Q: What chemical problem does this site pose?

A: The target, hemagglutinin/amebocyte aggregation factor from Limulus polyphemus, presents strands and loops where aromatic and aliphatic side chains lie among charged ones. A binder must cover the greasy patches while giving nearby polar groups suitable partners. All structures and binding effects described here are computed predictions, not measurements.

Q: The target sequence is: WVNDWDGALNFQCQLKDSIKTISSIHSNHHEDRRWNFGCERTLRDPSCYFTNYVNDWDKLLHFTCKSGEAIAGFNSYHDNRREDRRWKIYCCKDKNKCTDYRTCAWTGYVNSWDGDLHYTVPKDYVLTGVISEHDNHREDRRWKFQHCRLKNC

The starting minibinder, of 91 residues, is: MKLLNIEYYDNGGATFLLLMEHDGEKYRVFADVMAEEEGEEELVARVQVVEYEETDELDKDLLADEEFKEEVKKILYKDYEEQMKKKKEKQ

Predicted complex (target, then binder):
């Protein structure tokens, strides 16, 4: 796991990698999640950056990297009063690889409230977007992911 | 087709969550307004997720419906302009 309960999360894939797997567990006691990420070599000559925070406390997170970019990491911190997290996204644009926008698809919810989250990016695809809704009663988030097929450009 | 509610979020881009009624069913619609290419100034509305409000099931057929998407895009552009006006008036 890349973060402790209530702890800051800062994860970046190695250069030329992008996110392949996402795993998370929830604790009712901590009202938080621990996260783990796997990476896959997908890029050749990337230029990468972190966004600013892409959600407010308790509000919808809905973010996609710019056209042609893949997600290769995350940064997040927890606030105990809000029992929620704000997120930054690590986007990478490659000079020789790009996304085929016609193949982009969103998942449905990949986790139940308070449930374990396990998601694998399909073969030949890269992660490009995230949606997450917060429920104040459950003090948790459900997640959707966007993936797009990678092609040479 | 009827707009029941729309929420706007400005955290690194303009994103929207709509509640809509269409053909007797309620839908949650996730959309954004942003540049398609790095460095472009022109913003484009995109409808990204359409799902049944009651069941959380994706409706991929309605998401692919060009008439539905064009109506949602009109709503998005209108609301985006109103949000930008509100920001200027507060400055």
């Amino acid at each position: 796991w890349v973060n402790d309960w209530d702890g800051a999360l800062n994860f970046q894939c190695q250069l030329k990698d992008s996110i392949k797997t996402i795993s998370s567990i929830h604790s009712n006691h901590h009202e938080d999640r621990r996260w783990n990420f796997g990476c896959e070599r997908t890029l050749r000559d990337p230029s990468c950056y972190f966004t600013n925070y892409v959600n407010d406390w308790d509000k919808l997170l809905h973010f996609t990297c710019k056209s042609g970019e893949a997600i290769a990491g995350f940064n997040s911190y927890h606030d105990n009063r809000r029992e929620d997290r704000r997120w930054k996204i690590y986007c990478c644009k490659d000079k020789n690889k790009c996304t085929d926008y016609r193949t982009c698809a969103w998942t449905g919810y990949v986790n139940s409230w308070d449930g374990d989250l396990h998601y694998t990016v399909p073969k030949d695809y890269v992660l490009t977007g995230v949606i997450s809704e917060h429920d104040n009663h459950r003090e948790d988030r459900r997640w959707k992911f966007q993936h797009c097929r990678l092609k040479n450009c | 087709m009827k707009l029941l509610n729309i929420e706007y979020y400005d955290n690194g881009g303009a994103t929207f969550l709509l509640l809509m009624e269409h053909d007797g069913e309620k839908y949650r619609v996730f959309a954004d307004v942003m540049a398609e290419e790095e460095g472009e100034e022109e913003l484009v509305a995109r409808v990204q997720v359409v799902e049944y409000e009651e069941t959380d099931e994706l409706d991929k057929d309605l998401l692919a419906d060009e008439e539905f998407k064009e109506e949602v895009k009109k709503i998005l552009y209108k609301d985006y302009e109103e949000q930008m006006k509100k920001k200027k008036e507060k400055q």

How do they meet?

A: Mainly through the binder's strands and loops. Its Phe30 rests against target Leu60, Ile131, Glu133 and Lys144, and its Gln48 hydrogen-bonds to target His62. Binder Glu51 and Asp56 form salt bridges with target Lys144 and Arg142, respectively.

Q: Does mutating binder Thr15 to Val, Met34 to Gln and Gln48 to Asn weaken or strengthen the grip?

A: Neither; the predicted grip is essentially unchanged. Among these strand residues, Val15 still touches target His62, and the shorter Asn48 keeps the hydrogen bond to it. Gln34 gains a hydrogen bond to target Thr64 while binder Arg46 loses its own, perhaps an even trade. The starting design remains the running best.

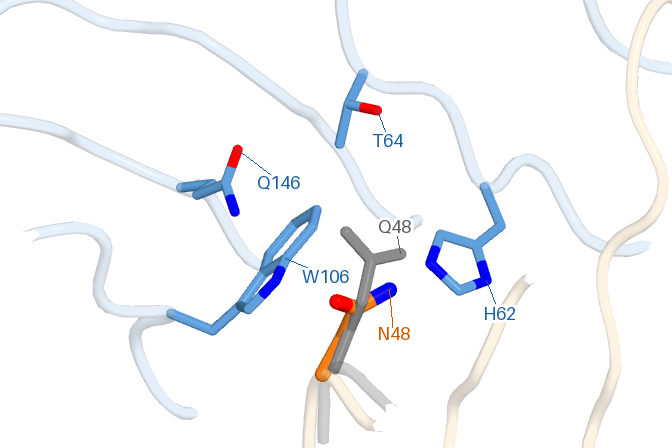
Gln48 to Asn near target His62 and Trp106, with the old side chain gray, the new orange and target residues blue. Dashes in these pictures mark polar contacts in a single prediction; the discussion ignores those that don't recur across predictions.

Q: Are Phe30 to Tyr and Asp56 to Leu harmful or helpful to the complex?

A: Harmful, by prediction, so both are dropped. The candidate has no reliable placement, leaving only the old contacts as clues. Leucine cannot keep the loop's salt bridge to target Arg142, and tyrosine adds a hydroxyl to a strand position facing target Leu60 and Ile131. Either could be costly.

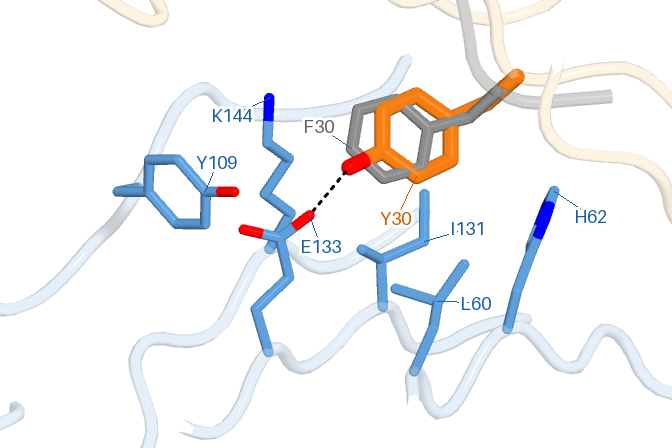
Phe30 to Tyr, with target Leu60, Ile131, Glu133 and Lys144.

Q: Would a candidate with Thr15 to Val and Gln48 to Ser bind more weakly than the running best, or more strongly?

A: More weakly, the prediction says, and its pose is uncertain. Val15 also appears in the earlier neutral candidate, so suspicion falls on serine, which may be too short to reach target His62. Neither mutation is kept.

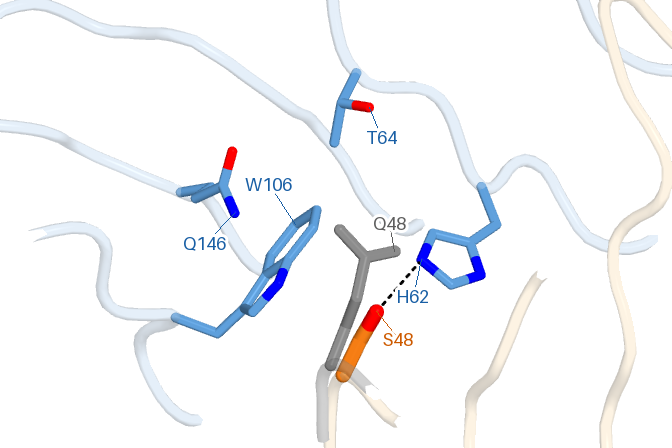
Gln48 to Ser, with target His62, Thr64 and Trp106.

Q: Assume Val49 to Tyr and Leu58 to Tyr are introduced. Is binding predicted to drop?

A: Yes, it is predicted to drop, and the pair is discarded. Val49, on a strand, touches target Trp106, while Leu58, in a loop, lies against target Gly108. Bulky rings may not fit there, though the new arrangement is too doubtful to confirm that.

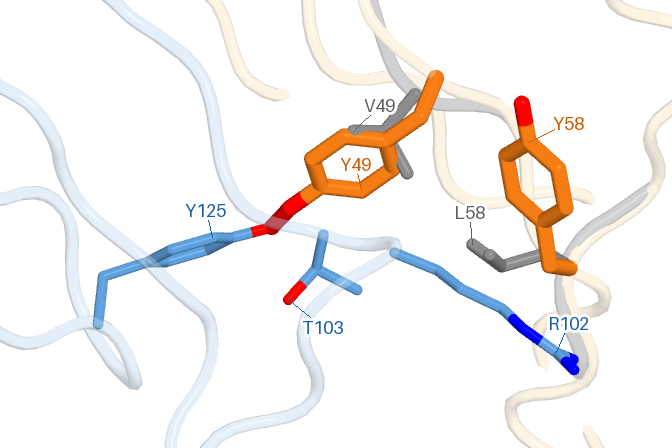
Val49 to Tyr and Leu58 to Tyr, with the old binder overlaid on the new pose beside target Arg102, Thr103 and Tyr125.

Q: Do Asn11 to Tyr and Gln48 to Tyr loosen or tighten the grip?

A: They loosen the modelled grip and are left behind. Originally, loop residue Asn11 meets target Val54 and Asn55, and Gln48 bonds to target His62. Tyrosine might crowd either spot, but no dependable pose emerges to show which.

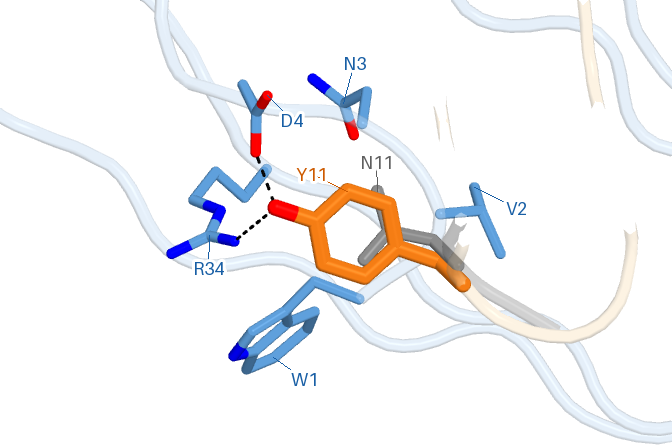
Asn11 to Tyr, with the old binder overlaid on the new pose beside target Trp1, Val2, Asn3, Asp4 and Arg34.

Q: Do Tyr9 to Trp and Asp56 to Gln harm or help?

A: They are predicted to harm, so the starting design stands. The pose is unresolved, but tryptophan enlarges a strand residue lying against target Lys59 and Leu60, and glutamine removes the charge paired with target Arg142. Losing that charge is a plausible cost, as with Leu56.

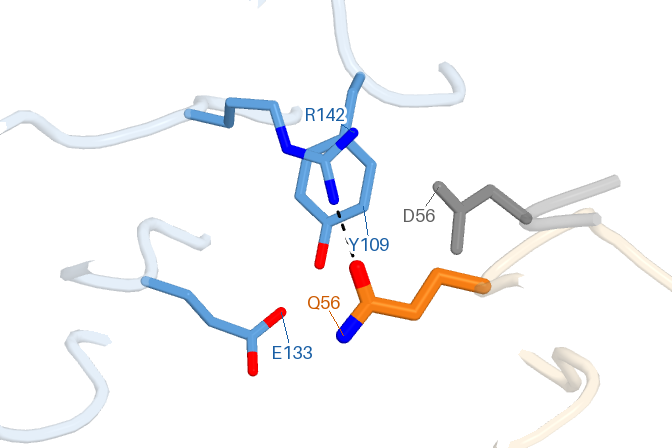
Asp56 to Gln, with target Tyr109, Glu133 and Arg142.

Q: Would Asp32 to Leu with Gln48 to Asp make binding weaker or stronger?

A: Stronger, by prediction, and this becomes the running best. Asp32 only grazes target His62 and Thr64, whereas Leu32 settles against the histidine. On the neighboring strand, Asp48 keeps the hydrogen bond to His62 and the contact with target Trp106, and now presses against His62 too. The histidine may favor a nonpolar cover beside a hydrogen-bond acceptor, but neither mutation can be credited alone.

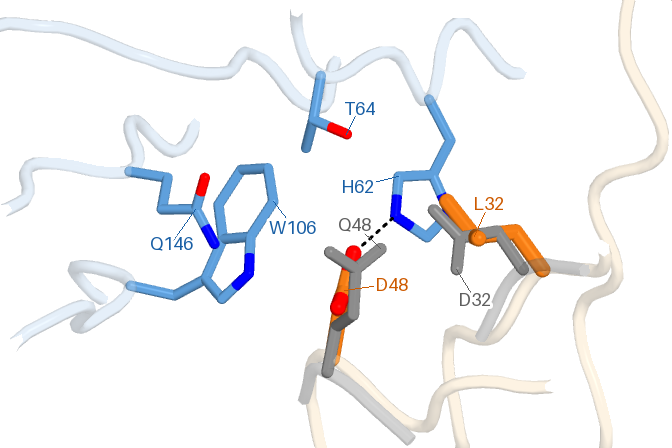
Gln48 to Asp and Asp32 to Leu, with target His62, Thr64 and Trp106.

Q: Suppose Gly12 to Gln, Glu38 to Pro and Leu58 to Asn are added. Does predicted binding fall?

A: No, it stays about level, and these loop mutations are not adopted. Gln12 reaches target Asn52, Val54 and Phe63. Asn58 hydrogen-bonds to target Lys144 and the backbone of Trp106 and Thr107. However, Pro38 gives up a salt bridge to target Lys66, and binder Leu32 leaves His62, so gains and losses may cancel.

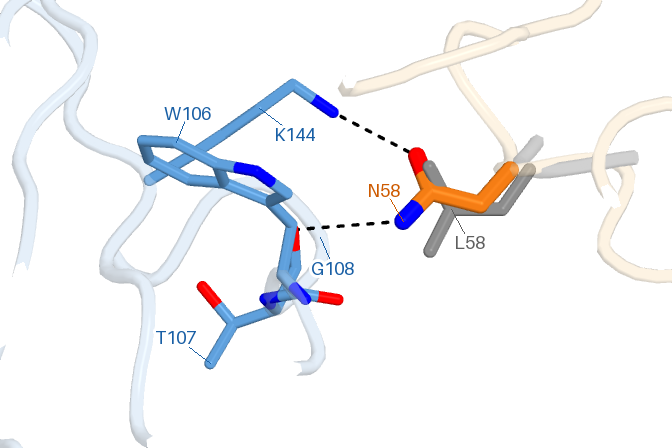
Leu58 to Asn, with target Trp106, Thr107, Gly108 and Lys144.

Q: Do Tyr9 to Phe and Leu58 to Asn weaken or strengthen the hold?

A: Neither; the computed hold is much the same, and the running best stays. Phe9 still lies against target Lys59 and Leu60, suggesting the hydroxyl is dispensable. Asn58 exchanges contact with target Gly108 for hydrogen bonds to target Lys144 and the Thr107 backbone.

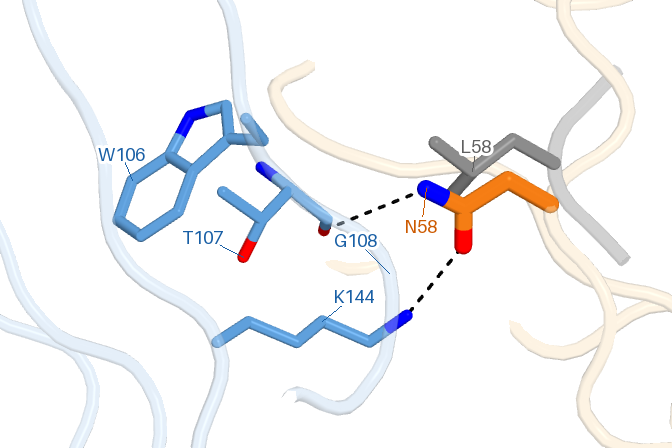
Leu58 to Asn, beside target Thr107, Gly108 and Lys144.

Q: Are Gly12 to Gln and Asp56 to Glu harmful or helpful?

A: Helpful, in the prediction, and both carry forward. Where glycine makes no lasting contact, Gln12 lies across target Thr51, Asn52, Val54 and Phe63. Glu56 preserves the contact with target Tyr109 and the bridge to Arg142. Binder Arg28 also engages target Tyr109 and Glu133, and binder Asn11 hydrogen-bonds to the target's Asp56. Wider coverage with the charge pair intact may explain the gain.

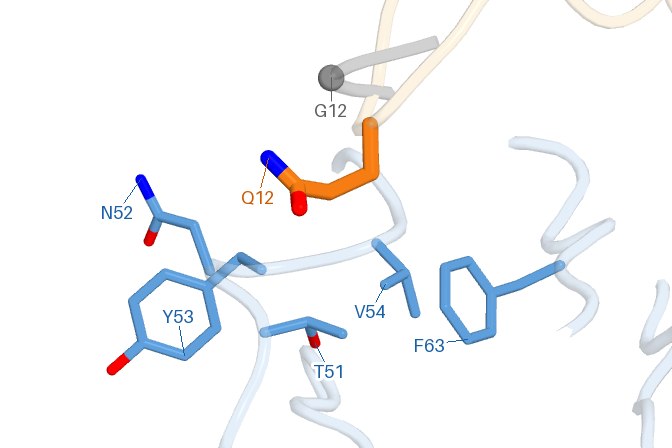
Gly12 to Gln, with target Thr51, Asn52, Val54 and Phe63.

Q: Would a candidate with Thr15 to Ala, Glu38 to Pro and Glu82 to Lys bind more weakly or more strongly?

A: More strongly, as modelled, making it the running best. Ala15 still touches target His62, Pro38 rests against target Lys66 in place of a salt bridge, and helix position 82 has no stable target contact before or after. These contacts do not explain the improvement.

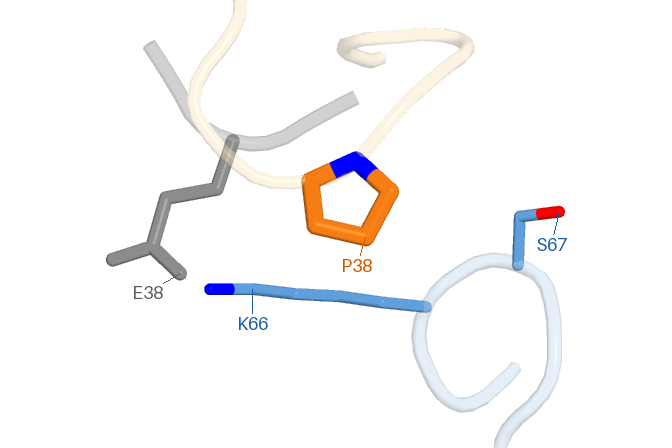
Glu38 to Pro, with target Lys66 and Ser67.

Q: Assume Arg46 to Lys and Lys69 to Arg are introduced. Is binding expected to drop?

A: No, it is expected to rise, and both are kept. Lys46 retains the strand's hydrogen bond to target Thr64, while helix position 69 makes no lasting contact either way. Binder Leu32 now also touches Thr64, and Asp48 gains a hydrogen bond to target Trp106. The slimmer lysine may let its neighbors settle, though its effect is not isolated.

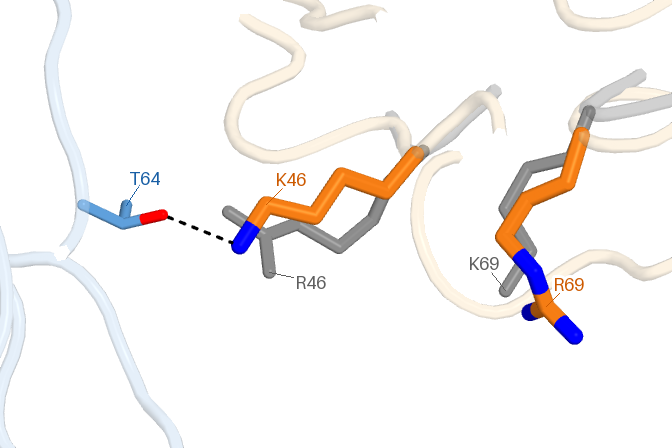
Arg46 to Lys and Lys69 to Arg, with target Thr64.

Q: Do Asn11 to Val and Ala15 to Gln weaken or strengthen the grip?

A: They weaken the predicted grip greatly and are rejected. Val11 adds target Asn55 and Asp56 to the existing Val54 contact, and Gln15 still touches target His62. Despite some new bonds elsewhere, binder Gln12, Arg28 and Leu32 lose interactions with target Asn52, Tyr109 and Thr64, respectively. The interface may be shifting, but the size of the loss is not obvious from the contacts.

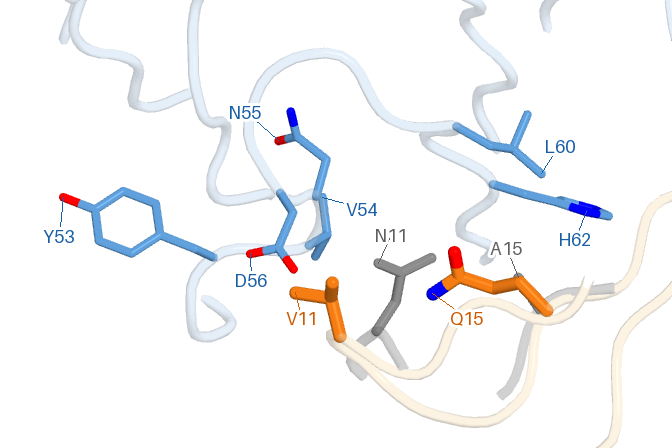
Asn11 to Val and Ala15 to Gln, with target Val54, Asn55, Asp56 and His62.

Q: Are Leu32 to Arg and Asp48 to Leu harmful or helpful?

A: Very harmful, by prediction, and neither is retained. No trustworthy pose results. Leucine's side chain cannot replace Asp48's hydrogen bonds to target His62 and Trp106, and arginine puts a charge where Leu32 covers target His62 and Thr64. Either could spoil this patch.

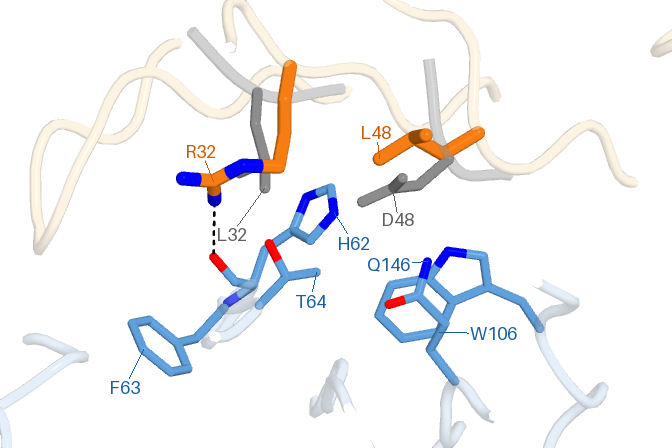
Asp48 to Leu and Leu32 to Arg, with target His62, Thr64 and Trp106.

Q: Would Pro38 to Glu with Leu58 to Asn give weaker or stronger binding?

A: Probably neither; predicted binding is roughly equal, so the running best stands. Glu38 gives up proline's contact with target Lys66 and sits near the like-charged target Glu69. Asn58 again trades target Gly108 for hydrogen bonds to Lys144 and the Thr107 backbone, without evident net benefit.

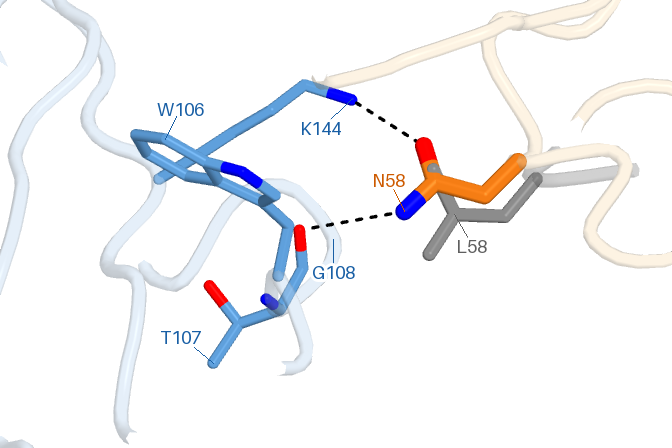
Leu58 to Asn, near target Trp106, Thr107, Gly108 and Lys144.

Q: Which design is best overall?

A: The one combining Gly12 to Gln, Thr15 to Ala, Asp32 to Leu, Glu38 to Pro, Arg46 to Lys, Gln48 to Asp, Asp56 to Glu, Lys69 to Arg and Glu82 to Lys. It is predicted to bind far better than the start, with a confidently modelled interface.

Its sequence is: MKLLNIEYYDNQGAAFLLLMEHDGEKYRVFALVMAEEPGEEELVAKVDVVEYEETEELDKDLLADEEFREEVKKILYKDYEKQMKKKKEKQ

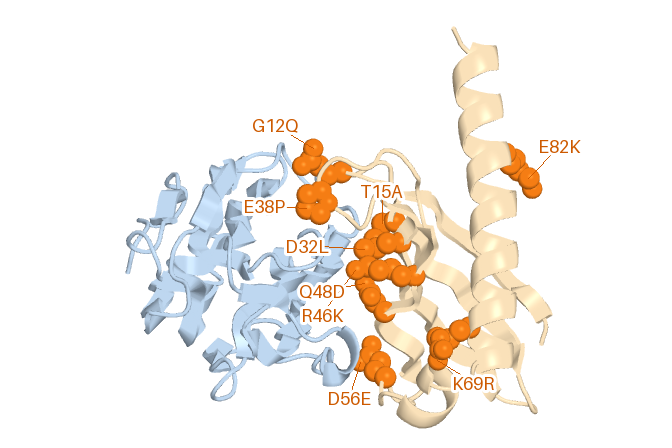
The final complex, with the target pale blue, the binder pale orange and side chains that differ from the start as orange spheres.

Q: What does this target want from a binder?

A: Around target His62, Thr64 and Trp106, the predictions favor nonpolar Leu32, a compact hydrogen-bond acceptor such as Asp48, a donor such as Lys46 and a small residue at binder position 15. They also favor matched charges: binder Glu51 with target Lys144, an acid at 56 with target Arg142, and Arg28 with target Glu133. Binder Phe30 and Tyr or Phe at 9 cover the area around target Leu60, while Gln12 extends toward target Phe63.

They disfavor an uncharged residue at binder position 56, Ser, Tyr or Leu at 48, paired tyrosines at 49 and 58, and Val11 with Gln15. Because the mutations come in groups, each single-position preference remains an inference.